The target is a bacterial HTH hxlR-type domain-containing protein.

Target sequence: MVAKVEHRNRTGCPVACALDIIGDHWTLLIIRNLMFLGLHEYKEMLETEEQISSNILTLRLKMLQEAGLIASASHPESKRRKLYYLTPTGKDLIHVLVPLVLWSRRNLREHLRIPKDIDHLLETDPQAFLQETLQRLSDWERINLKTLQ

Starting antibody Fv, with heavy (H:) and light (L:) chains each numbered sequentially: VH: DVQLQESGPSLVKPSQTLSLTCSVTGDSVSKMLLSWIRKFPGNRLEYMGYVDSHGDTDYNPSLKSRISITRDTSKNQYYLDLNSVTTEDTATYYCANYGGEYWGQGTLVTVSA VL: DIVLTQSPATLSVTPGNSVSLSCRASQSIGVYLHWYQQKSHESPRLLIKYVVTRLSGIPSRFRGRGRGTRFRLSINSVETEDFGMYFCQQSLQPILTFGGGTKLEIK

Every structure and outcome here comes from comparing computed models, and none was measured.

The first variant carried L:Y50I in CDR-L2, where the tyrosine had hydrogen-bonded to target D117 and packed against I118 and R136. Predicted binding was about the same, so the starting design remained the reference. The antibody adopted a different pose, in which the isoleucine only grazed target L37. The tie therefore says little about the tyrosine's value in the original arrangement.

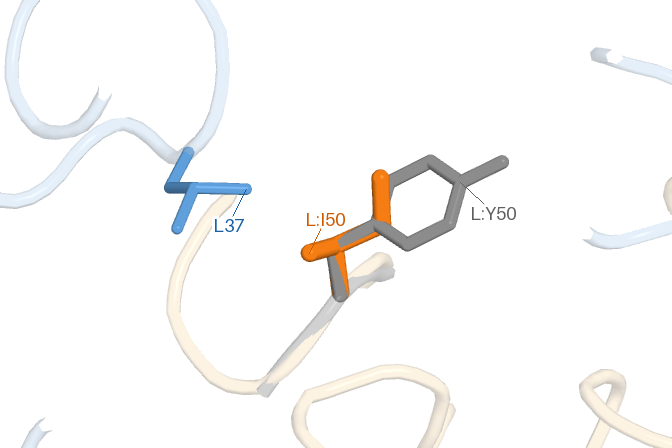
L:Y50I near target L37, with the earlier binder laid onto the new pose, the old side chain gray, the new one orange and target residues blue. The close-ups each come from a single predicted structure, whose polar contacts are dashed; the text goes by what most predictions agree on, which may be fewer bonds.

H:L33A shortened a CDR-H1 leucine that lay against target K116 and H120. The variant ranked far worse, and the model could no longer place it with confidence. A methyl group probably could not cover the lysine's hydrocarbon stem and the histidine ring as leucine had.

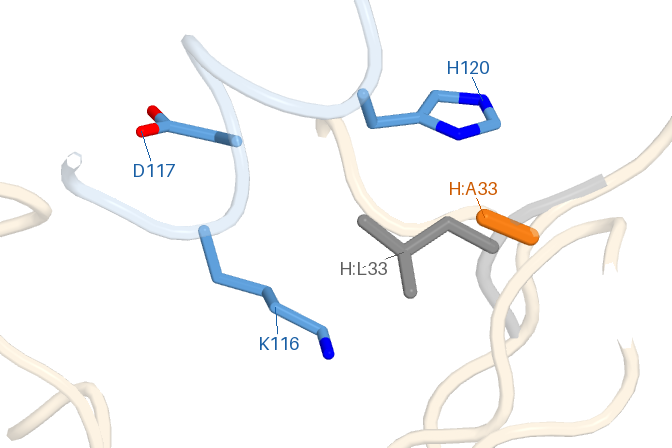
H:L33A with target K116, D117 and H120.

The next variant combined H:D52E, H:S53A and L:V31L. In CDR-H2, the aspartate had packed and formed a salt bridge with target K116, while the serine brushed H120 and E123. The CDR-L1 valine had rested on target R136. Predicted affinity hardly changed, and the reference was kept. The glutamate preserved the salt bridge without the packing, the alanine brushed only H120, and H:H54 lost its hydrogen bond to E123. The leucine reached L37 as well as R136, so small gains and losses may have cancelled.

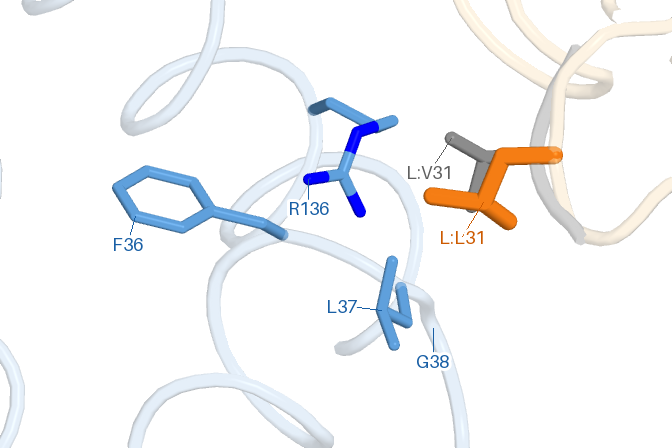
L:V31L with target F36, L37, G38 and R136.

H:Y50G, H:Y98K and L:Y32P replaced three tyrosines at once. H:Y50 had packed on target K116, H:Y98 in CDR-H3 on K116 and D117, and L:Y32 in CDR-L1 on P115 and I118. Predicted binding was far weaker, with no reliable pose. Stripping so much aromatic surface from one short target segment was the likely cause, although no single mutation could be blamed.

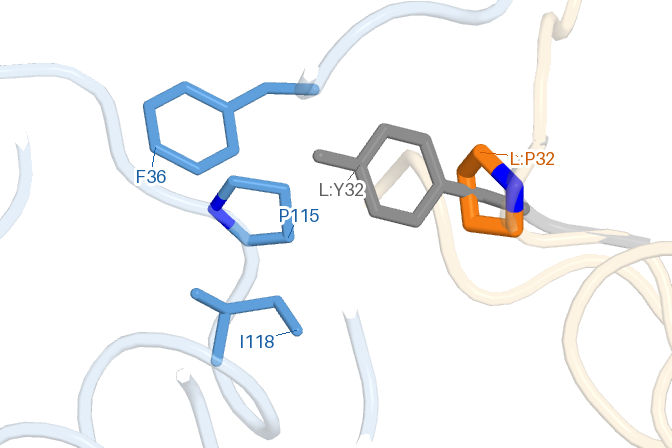
L:Y32P with target F36, P115 and I118, the variant laid onto the earlier design's pose.

H:Y50R changed only the CDR-H2 tyrosine beside target K116. This mutation was computed to be strongly unfavorable, and the binding mode became uncertain. An aromatic ring suits both the stem and the charge of a lysine. Arginine presumably removed that support while bringing a second positive charge close by.

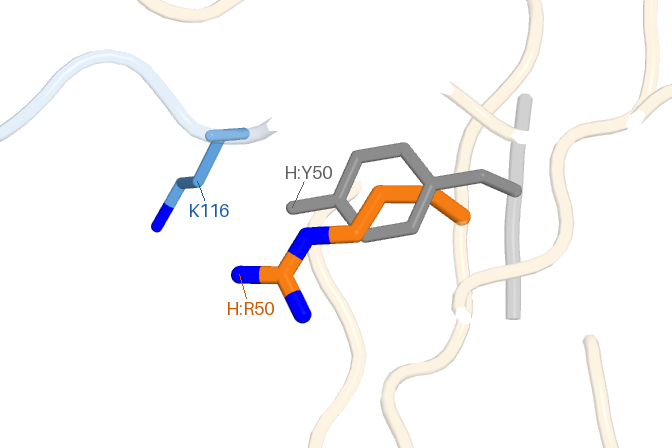
H:Y50R with target K116.

L:V51E put an acid in place of a CDR-L2 valine that had no consistent contact with the target. Predicted affinity increased, and the variant became the reference. The glutamate made only glancing contact with target W140, too little to explain the gain.

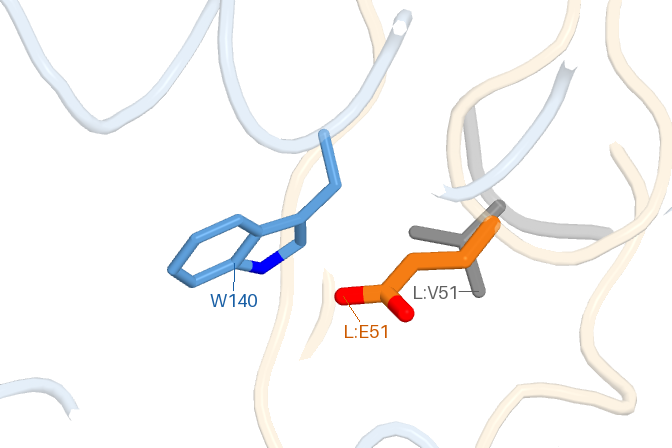
L:V51E with target W140.

L:G30Y added a ring to CDR-L1, where glycine had scarcely reached target L37. The variant was predicted to bind much more tightly and became the reference, now carrying two mutations. The tyrosine packed against both target L37 and L39. It probably buried a hydrophobic patch that glycine, lacking a side chain, had left uncovered.

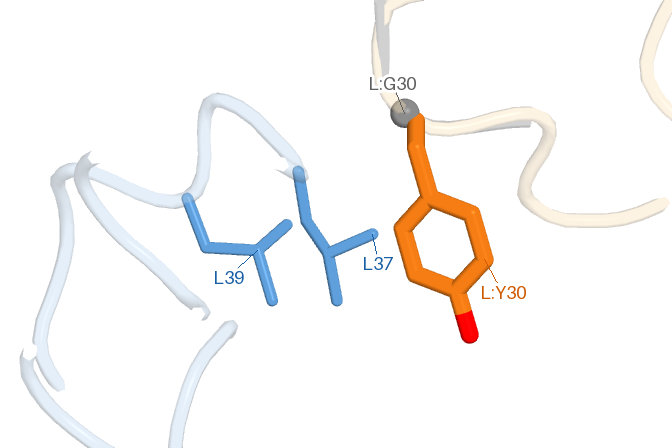
L:G30Y with target L37 and L39.

H:L33R, H:Y50M and L:Y32F were then tried together. The leucine had contacted target K116 and H120, the heavy-chain tyrosine K116, and the light-chain tyrosine P115 and I118. The combination ranked worse and was dropped. Phenylalanine kept both of its predecessor's contacts, and arginine packed on H120 and hydrogen-bonded to the K116 backbone, but methionine made no lasting contact.

Target K116 also changed partners, leaving H:D52 for a salt bridge with H:D58 and packing with L:P94, while H:K31 lost a backbone hydrogen bond to H120. This rearrangement suggested that the cost lay in the heavy chain, though the mutations were not separated.

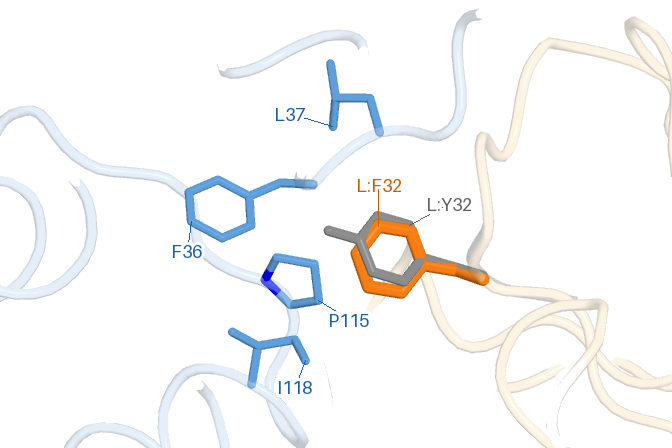
L:Y32F with target F36, L37, P115 and I118.

L:Y30V exchanged the tyrosine spanning target L37 and L39 for a smaller hydrophobic residue. Predicted affinity decreased sharply, and the tyrosine stayed. Valine touched L37 but not L39, and nearby L:Y32 lost its packing on I118. Together with the glycine result, this suggested that the position needed reach as well as nonpolar character.

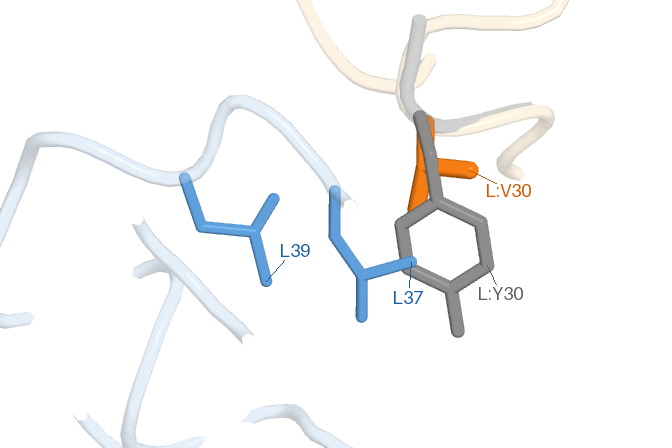
L:Y30V with target L37 and L39.

L:V52W enlarged a CDR-L2 valine that sat against R136, D139, W140 and I143 on a target helix. The variant was predicted to bind far more weakly. Tryptophan retained the other contacts but lost D139, and R136 gave up its packing with L:V31 while gaining L:Y50. The indole was probably too bulky for a site that valine already fitted.

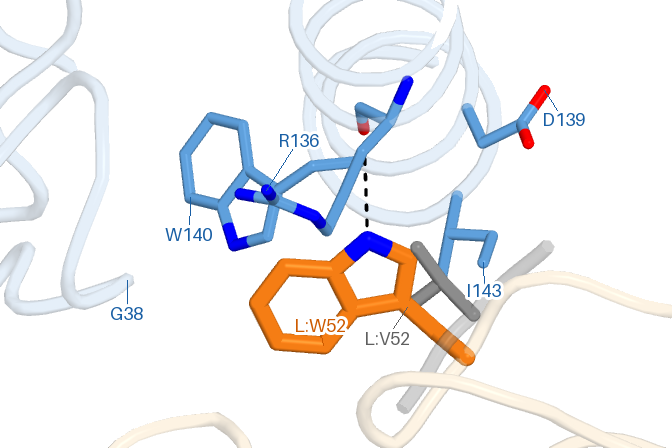
L:V52W with target G38, R136, D139, W140 and I143.

L:K49I replaced a framework lysine that formed a salt bridge with target E132. The ranking was essentially unchanged, and the lysine was retained. Isoleucine found no steady partner, so the ion pair apparently contributed little. Salt bridges often repay little more than the cost of removing water from their charges.

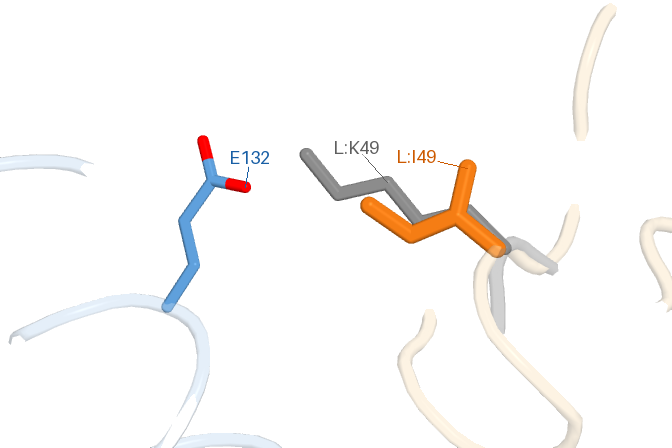
L:K49I with target E132.

H:L33N substituted a polar residue of similar size for the leucine on target K116 and H120. Predicted binding was weaker, and the mutation was discarded. Asparagine still packed on H120 but no longer on K116. As with alanine and arginine, the likely shortcoming was poor nonpolar cover for the lysine's stem.

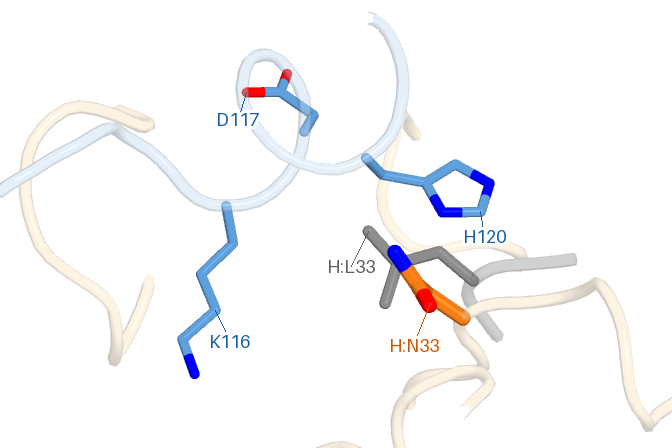
H:L33N with target K116, D117 and H120.

Another variant introduced H:Y98W, L:Y50W and L:E51W. H:Y98 had packed on target K116 and D117, L:Y50 had hydrogen-bonded to D117 and packed on I118, and L:E51 had skimmed W140. The set was computed to be unfavorable, leaving the reference in place. H:W98 kept the same partners, L:W50 packed on D117, I118 and R136, and L:W51 reached G38, H40 and W140. Broader contact thus brought no benefit. Losing the hydrogen bond or the previously helpful glutamate may have mattered, as may crowding.

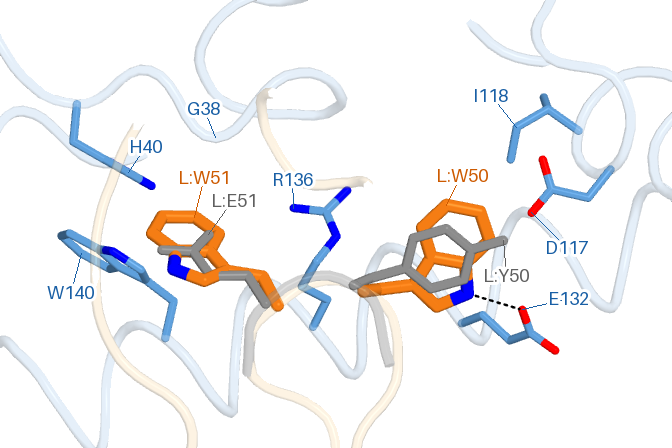
L:Y50W and L:E51W with target G38, H40, D117, I118, E132, R136 and W140.

L:Y32F, L:T53V and L:Q93E came together in the light chain. The tyrosine had packed on target P115 and I118, the CDR-L2 threonine had hydrogen-bonded to D139, and the CDR-L3 glutamine had no regular partner. Predicted binding was stronger, and all three were carried forward. Phenylalanine preserved the ring contacts, valine traded the hydrogen bond for packing on R136, and glutamate stayed out of steady contact. Nonpolar contact with the arginine's stem may have helped, but the gain could not be assigned to one mutation.

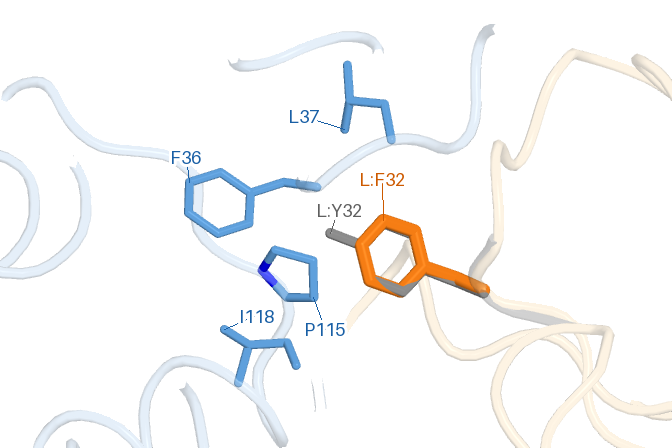
L:Y32F with target F36, L37, P115 and I118.

This variant was the best overall, ranking far better than the start with a confidently modelled interface. It carried L:G30Y, L:Y32F, L:V51E, L:T53V and L:Q93E, and its heavy chain was unchanged.

Final sequence: VH: DVQLQESGPSLVKPSQTLSLTCSVTGDSVSKMLLSWIRKFPGNRLEYMGYVDSHGDTDYNPSLKSRISITRDTSKNQYYLDLNSVTTEDTATYYCANYGGEYWGQGTLVTVSA VL: DIVLTQSPATLSVTPGNSVSLSCRASQSIYVFLHWYQQKSHESPRLLIKYEVVRLSGIPSRFRGRGRGTRFRLSINSVETEDFGMYFCQQSLEPILTFGGGTKLEIK

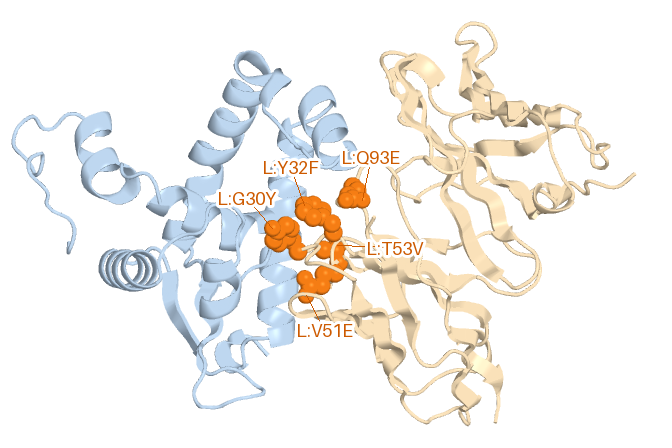
The final complex, with the target pale blue, the binder pale orange and side chains that differ from the start as orange spheres.

The predictions favored a binder that enclosed target K116 with a leucine at H:33, tyrosines at H:50 and H:98, and an acid at H:52. Around this center, the best model had an aromatic ring at L:32 on target P115 and I118, with hydrogen bonds from L:Y50 to D117 and from H:H54 to E123. The clearest predicted gain came from a tyrosine at L:30, large enough to span target L37 and L39.

Along the target helix from R136 to I143, the models preferred a compact valine at L:52 and accommodated another at L:53. They also favored glutamate at L:51, for reasons the contacts left unclear, and were indifferent to the salt bridge with target E132. The changes they advised against were a small or polar residue at H:33, a positive charge at H:50, a short side chain at L:30 and a bulky one at L:52.